The target is the ferredoxin subunit of a nitrite reductase or ring-hydroxylating dioxygenase from Bacillaceae, or possibly one domain of it.

Target sequence: MKEQIVCQTSDIEPGHMMKTTFGKQTILVCRTPDGEFYAFLNQCIHQGAPLDKGMMCGATTAHSKPGDYDYCHHGEIIRCPWHGREFDIKNDGRMLASPDKKIPSFNVRIEDESIIVYK

Starting minibinder: SPELRRWLRRGRRITRELRRAVERGASEEEIDRLIEEGNRVRRRIMEIARVLRKYNPEVDIVVDEYNYEYLEALDRVQ

In silico complex, binder last:
């Protein structure tokens, strides 16, 4: 399958994700709060947890002021439902704690109101 | 568990076949068949592991390694 319409933009609110299919594979389509779309395989690298049952969240970053942290990138992190593994949506699905590991990713483009996934 | 070991061998073989098929530019039909088989085998491995980890949580070390290698092979498809 070279490319496939997998859903419509109206199916996914910003900051939300949904399970769908691409060919024979179950995939996860994520819409970040800024309105961009991303797609990954719907499987965590840990025990194969279904990522659609997890959450889109943010990451804590160090602040210039000691002892403070900023909660940033809200809606840009997928957090696995079983053991809390976190994956960076805008960094190709790479795991935050170990960036040499990633969830398989797909390319996305929008045509009219259709979300099209391809590899 | 002899059963888990047999399924893991089958799963690892499919992972290697999928990698090779992608490297040589195999047809979409062949790759789809490998993915369907690989997904079935993976599901069975995860089912067996779910039962076994209640008695021996170390089974997850080998199962997670297999799972990641299979997912990495899937990532290279196209």
């Amino acid at each position: 399958m070279k490319e496939q319409i997998v859903c419509q933009t109206s199916d996914i609110e910003p900051g939300h994700m949904m399970k769908t299919t691409f060919g024979k594979q179950t995939i996860l389509v994520c819409r970040t709060p800024d309105g961009e779309f991303y797609a990954f395989l719907n499987q965590c690298i840990h025990q194969g947890a279904p990522l659609d049952k997890g959450m889109m969240c943010g990451a804590t970053t160090a602040h210039s002021k000691p002892g403070d942290y900023d909660y940033c990138h809200h809606g840009e992190i997928i957090r696995c439902p079983w053991h809390g593994r976190e994956f960076d949506i805008k960094n190709d699905g790479r795991m935050l704690a170990s960036p040499d590991k990633k969830i398989p990713s797909f390319n996305v483009r929008i045509e009219d109101e259709s979300i099209i996934v391809y590899k | 568990s002899p059963e888990l070991r047999r399924w893991l061998r089958r799963g690892r073989r499919i992972t290697r076949e999928l990698r090779r098929a992608v490297e040589r530019g195999a047809s979409e039909e062949e790759i789809d068949r490998l993915i369907e088989e690989g997904n079935r085998v993976r599901r069975r491995i995860m089912e067996i592991a779910r039962v076994l980890r209640k008695y021996n949580p170390e089974v997850d070390i080998v199962v997670d390694e297999y799972n990641y290698e299979y997912l990495e092979a899937l990532d290279r498809v196209q």

All structures and binding effects described here were computed, not measured.

The first trial made Glu72→Met in the binder's third helix, where the glutamate had no steady target contact. The variant was predicted to grip the target more tightly than the starting design and became the running best. Methionine packed against target Lys102 and Pro104, its flexible, nonpolar chain probably suiting the lysine's hydrocarbon stem and the proline ring.

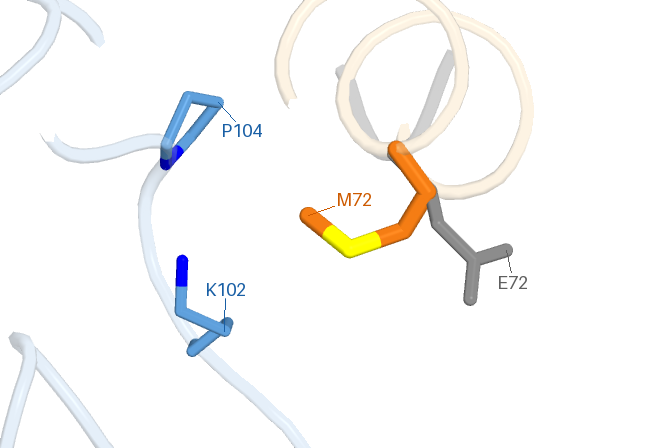
Glu72→Met beside target Lys102 and Pro104, with the old side chain gray, the new one orange and target residues blue. In every panel, a dashed line is a polar contact in that particular model; the text counts only contacts that most of the models share.

Asn67→Gln lengthened a third-helix side chain that hydrogen-bonded to the backbone of target Ile45. The binder was predicted to bind more tightly, and the substitution was kept. Glutamine packed against Ile45 and hydrogen-bonded to target Gln43 and the Cys44 backbone, suggesting that the extra methylene brought its amide to better partners.

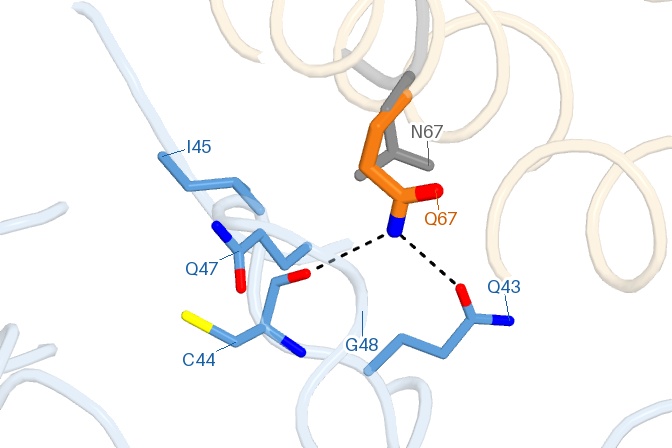
Asn67→Gln with target Gln43, Cys44, Ile45, Gln47 and Gly48.

Asn39→Asp altered a second-helix residue that grazed target Lys24. Predicted affinity stood about level with that of the running best, which stayed in place. Aspartate only brushed target Lys24 and Gln43, apparently too lightly for its charge to matter.

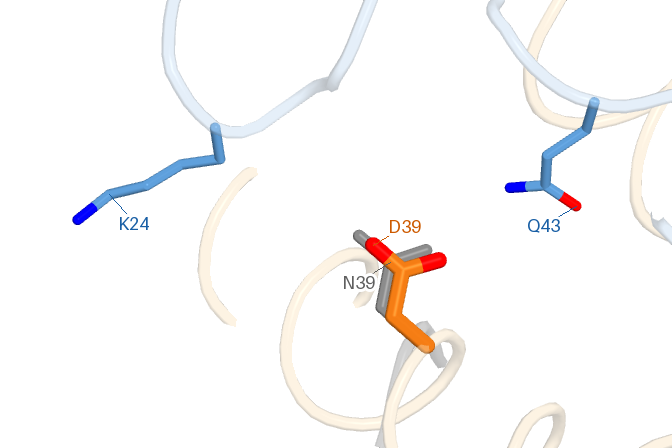
Asn39→Asp near target Lys24 and Gln43.

Glu36→Arg reversed a second-helix charge that had packed against target Lys24 and formed a salt bridge with it. This binder was predicted to bind more weakly and was set aside. Arginine made only glancing contact with the lysine, plausibly because the like charges repelled.

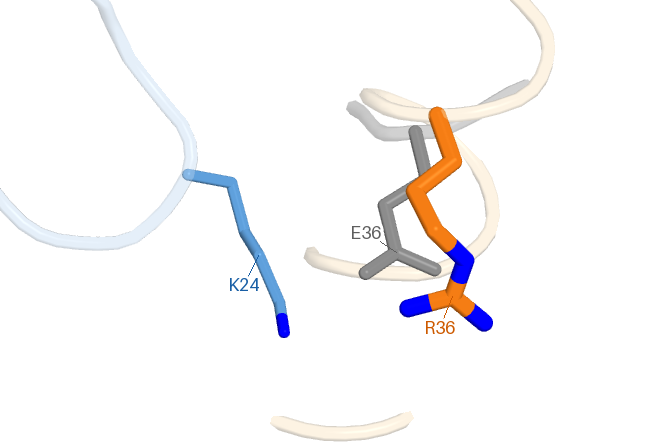
Glu36→Arg near target Lys24.

Tyr68→Trp enlarged a third-helix ring lying against target Ile45 and Lys101. The modelled complex was about as stable as before, so tyrosine stayed. Tryptophan kept both partners and also reached target Lys102; either ring seemed able to cover this patch.

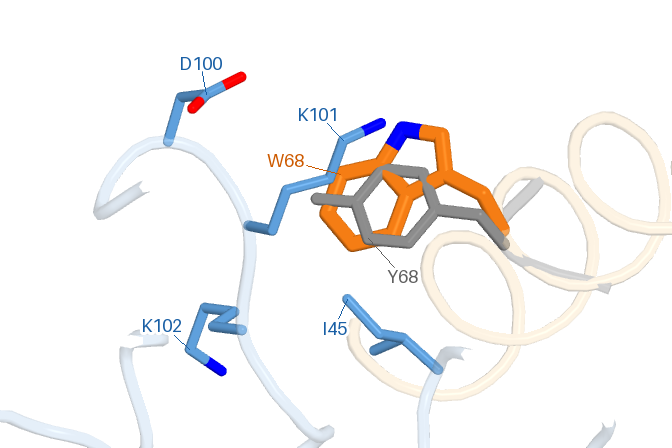
Tyr68→Trp with target Ile45, Asp100, Lys101 and Lys102.

Gln67→Tyr/Leu71→Met/Asp75→Asn changed the third helix. Gln67 had bonded to target Gln43 and Cys44, and Leu71 had packed against target Gln43, Ile45 and Pro104. Asp75 had formed salt bridges with target Lys102 and Lys119 and a hydrogen bond to the Ser105 backbone. The combination severely compromised predicted affinity and was dropped. Tyrosine bonded instead to the backbone of target Gly48, methionine exchanged target Gln43 for Leu41, and asparagine bonded to target Gln25 but lacked the salt bridges. The lost polar pairings may have mattered, though no single substitution could be blamed.

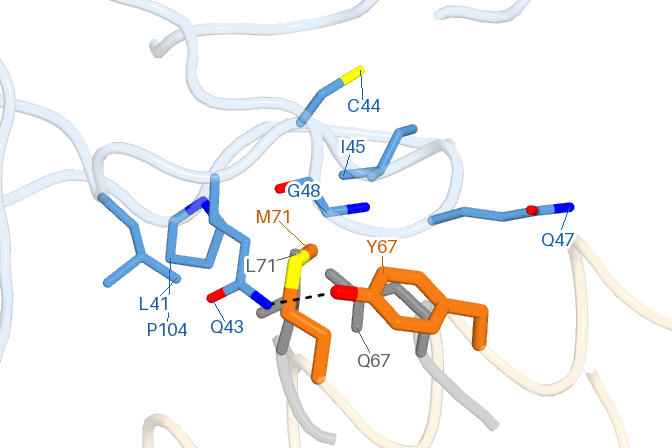
Gln67→Tyr and Leu71→Met with target Leu41, Gln43, Cys44, Ile45, Gln47, Gly48 and Pro104.

Arg42→Ile/Gln67→Phe/Leu74→Ile came next. Arg42, in the second helix, had shared target Gln43 with Gln67, while Leu74, in the third, skimmed target Gln25 and Leu41. The variant was predicted to grip far more loosely than the running best and was discarded. Ile42 made no steady contact, Ile74 remained peripheral, and Phe67 packed against target Ile45, Gln47 and Gly48. Nonpolar side chains could not replace the hydrogen bonds to Gln43, a plausible but unisolated cause.

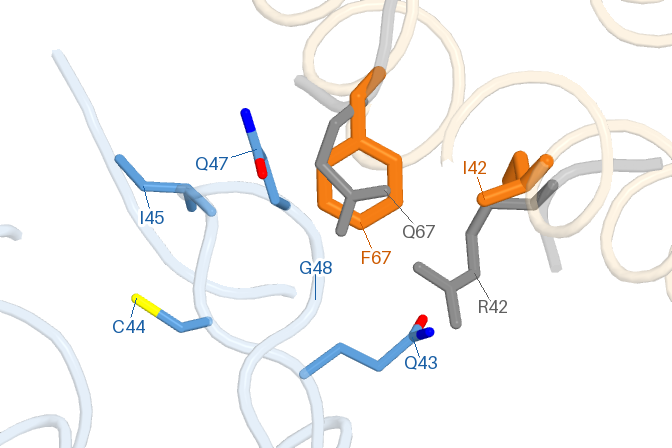
Gln67→Phe and Arg42→Ile with target Gln43, Cys44, Ile45, Gln47 and Gly48.

Glu28→Arg replaced a second-helix residue that, in the running best, just reached target Met1. The binder was predicted to bind much as before, and the substitution was not kept. Arginine's contact was equally faint, suggesting that charge counted for little at this edge.

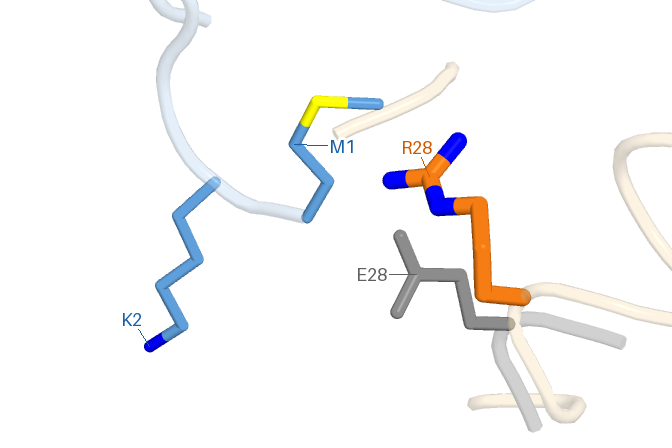
Glu28→Arg near target Met1 and Lys2.

Val77→Thr put a hydroxyl in the binder's C-terminal loop, where valine lightly touched target Lys119. Predicted affinity fell far below that of the running best, so valine stayed. Threonine grazed target Gln25, while binder Met72 and Asp75 lost hold of target Lys102, and Asp75 also lost its bond to target Ser105. Added polarity may have unsettled this end of the binder.

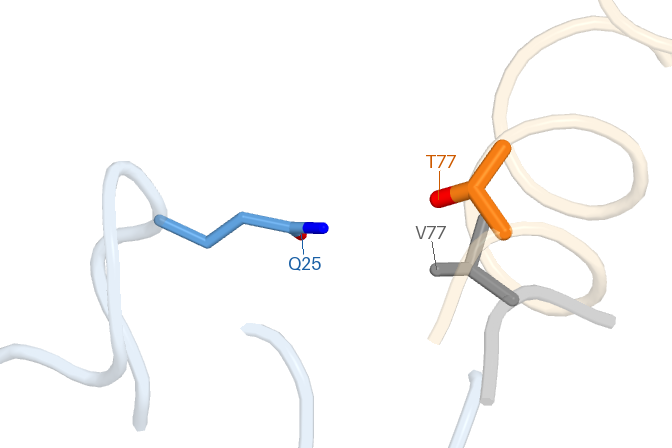
Val77→Thr near target Gln25.

Glu36→Tyr removed the binder's salt bridge to target Lys24. This variant was predicted to bind about as strongly as the running best, which was retained. Tyrosine found no steady partner. The bridge thus seemed dispensable, and arginine's earlier penalty more likely came from its positive charge.

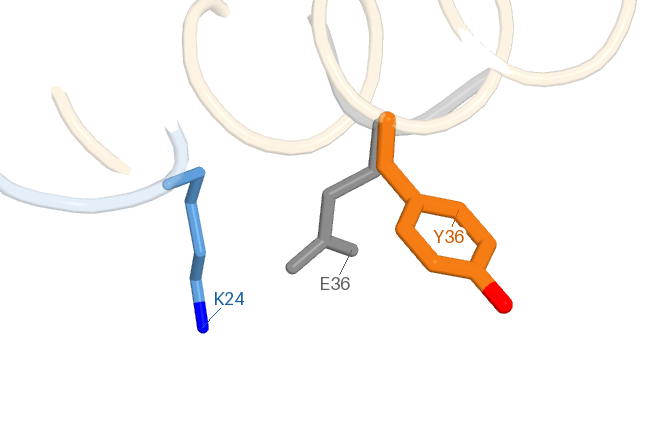
Glu36→Tyr near target Lys24.

Gln67→Tyr was then tried alone, replacing the amide that bonded to target Gln43 and Cys44 and packed against Ile45. The modelled complex was far less stable, and glutamine stayed. Tyrosine kept those interactions and added packing against target His46, Gln47 and Gly48, so the contacts did not explain the loss. A rigid ring may fit this loop poorly, which would also accord with both earlier combinations that placed one here.

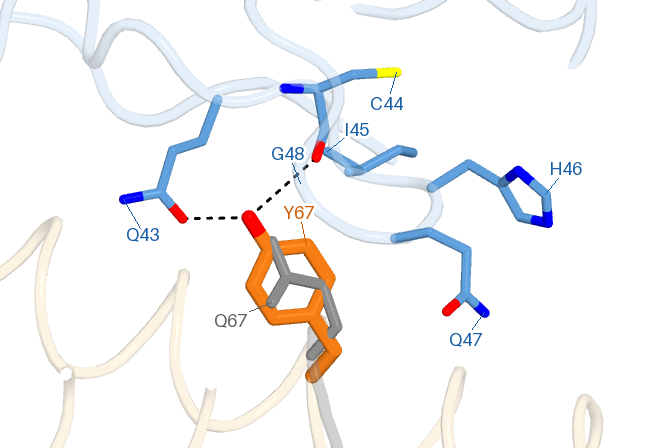
Gln67→Tyr with target Gln43, Cys44, Ile45, His46, Gln47 and Gly48.

In Met46→Phe/Asp64→Gln/Leu71→Trp, the binder gave up second-helix packing against target Gln47, a third-helix hydrogen bond to target His46, and the leucine resting on target Gln43, Ile45 and Pro104. The substitutions sharply reduced predicted affinity and were rejected. The variant could not be placed reliably on the target, leaving its contacts unknown. Every replacement was larger, so crowding was a possible but untested reason.

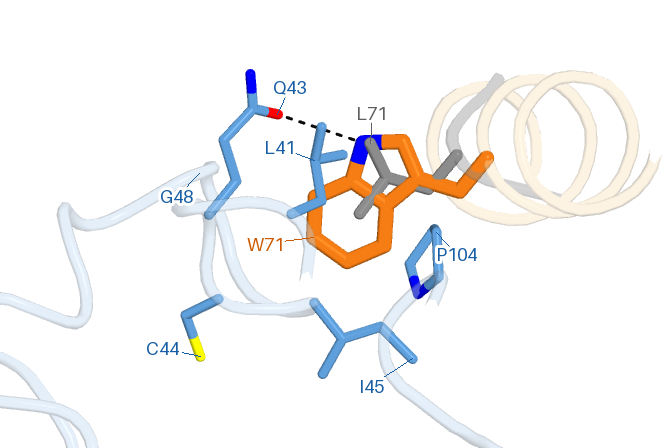
Leu71→Trp with target Leu41, Gln43, Cys44, Ile45, Gly48 and Pro104.

Glu28→Leu returned to the binder position that brushed target Met1. The predicted grip was about as tight as that of the running best, and glutamate stayed. Leucine merely grazed target Lys2, again suggesting a position too peripheral to matter.

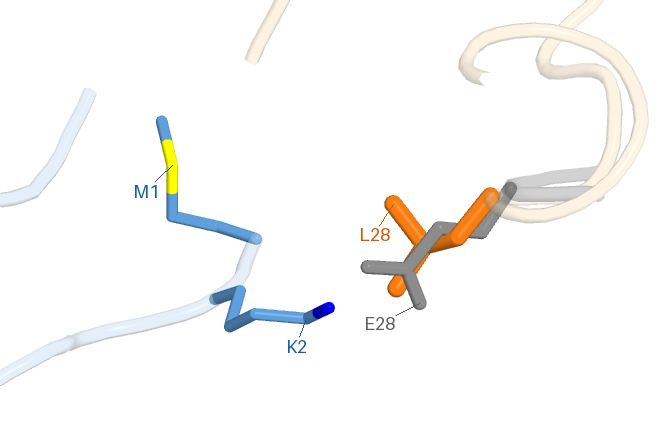
Glu28→Leu near target Met1 and Lys2.

Asn39→Asp/Tyr66→Phe/Tyr70→Trp changed the asparagine near target Lys24 and two third-helix tyrosines without steady target contacts. The binder was predicted to bind more tightly and became the running best. Asp39 and Trp70 brushed target Gln43, Phe66 had no steady partner, and binder Glu28 gained a salt bridge to target Lys2. These contacts explained little. Since Asn39→Asp alone had been neutral, the aromatic substitutions or the combination may have helped indirectly.

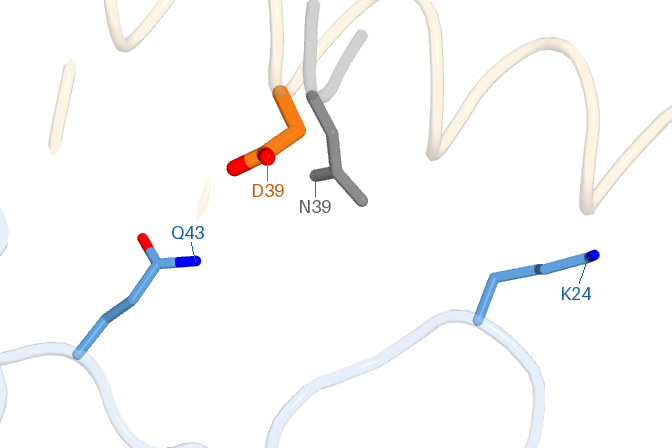
Asn39→Asp near target Lys24 and Gln43.

Asp64→Ser shortened the third-helix side chain that hydrogen-bonded to target His46. Predicted affinity rose above that of the running best, and serine was carried forward. It packed against His46 and bonded to both its side chain and its backbone, while binder Gln67 gained packing against target His46 and Gln47. A small, uncharged residue probably let the helix settle closer to the loop.

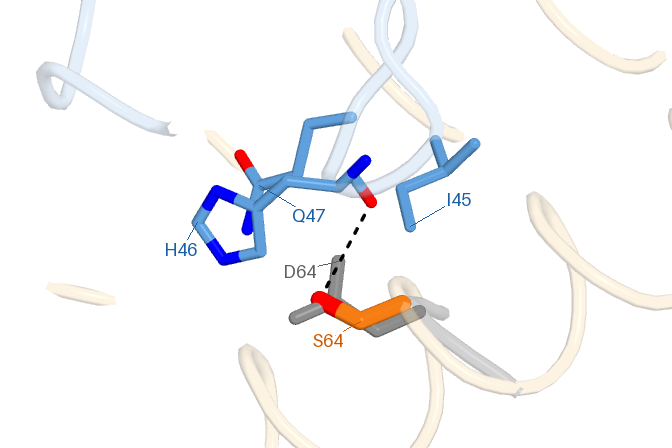
Asp64→Ser with target Ile45, His46 and Gln47.

Val77→Asp placed a charge in the binder's terminal loop, where valine grazed target Lys119. This variant was predicted to bind far more weakly and was not kept. Aspartate also barely reached the lysine, so the contacts offered no explanation. Together with threonine, it suggested that this position needed a nonpolar side chain.

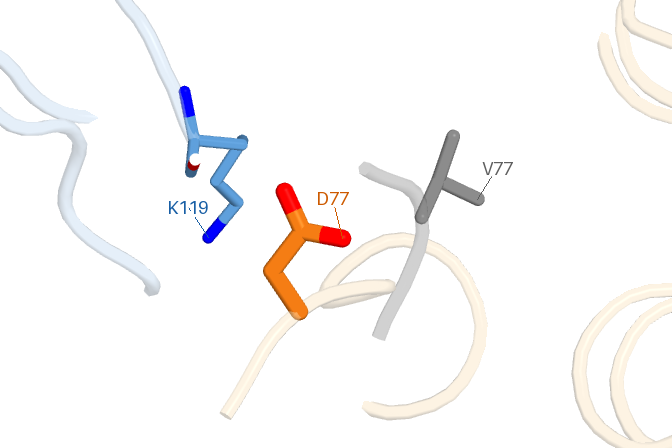
Val77→Asp near target Lys119, with the old binder laid onto the new pose.

The best design overall carried Asn39→Asp/Asp64→Ser/Tyr66→Phe/Asn67→Gln/Tyr70→Trp/Glu72→Met. It was predicted to bind far better than the starting design, with a confidently modelled interface.

Final sequence: SPELRRWLRRGRRITRELRRAVERGASEEEIDRLIEEGDRVRRRIMEIARVLRKYNPEVDIVVSEFQYEWLMALDRVQ

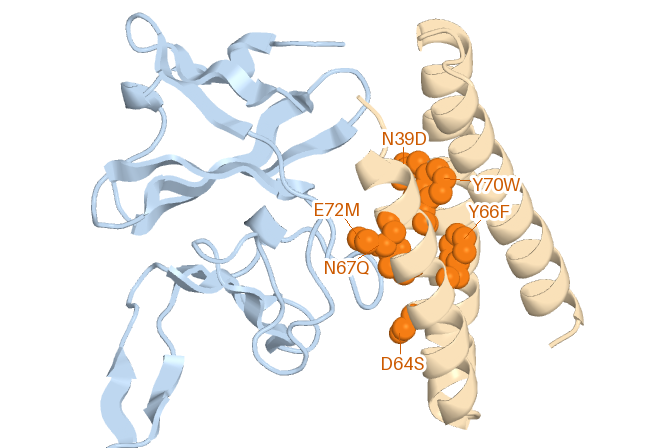
The final complex, with the target pale blue, the binder pale orange and side chains that differ from the start as orange spheres.

The predictions favor a binder that meets the target's loop from Gln43 to Gln47 with well-fitted polar groups: a small serine at binder position 64 for His46, and glutamine at 67 for Gln43 and the Cys44 backbone. Binder Arg42, Arg53 and Asp60 supplied further hydrogen bonds to this loop, though none was tested alone. The neighboring target surface of Leu41, Ile45, Lys101 and Pro104 suits nonpolar packing, provided by an aromatic ring at binder position 68, methionine at 72 and leucines at 71 and 74, with binder Asp75 pairing with target Lys119. Phe66 and Trp70 are supported only as part of their combination with Asp39, and binder position 28 appears tolerant. The predictions argue against an aromatic ring at binder position 67, a positive charge at 36 facing target Lys24, and a polar replacement for binder Val77.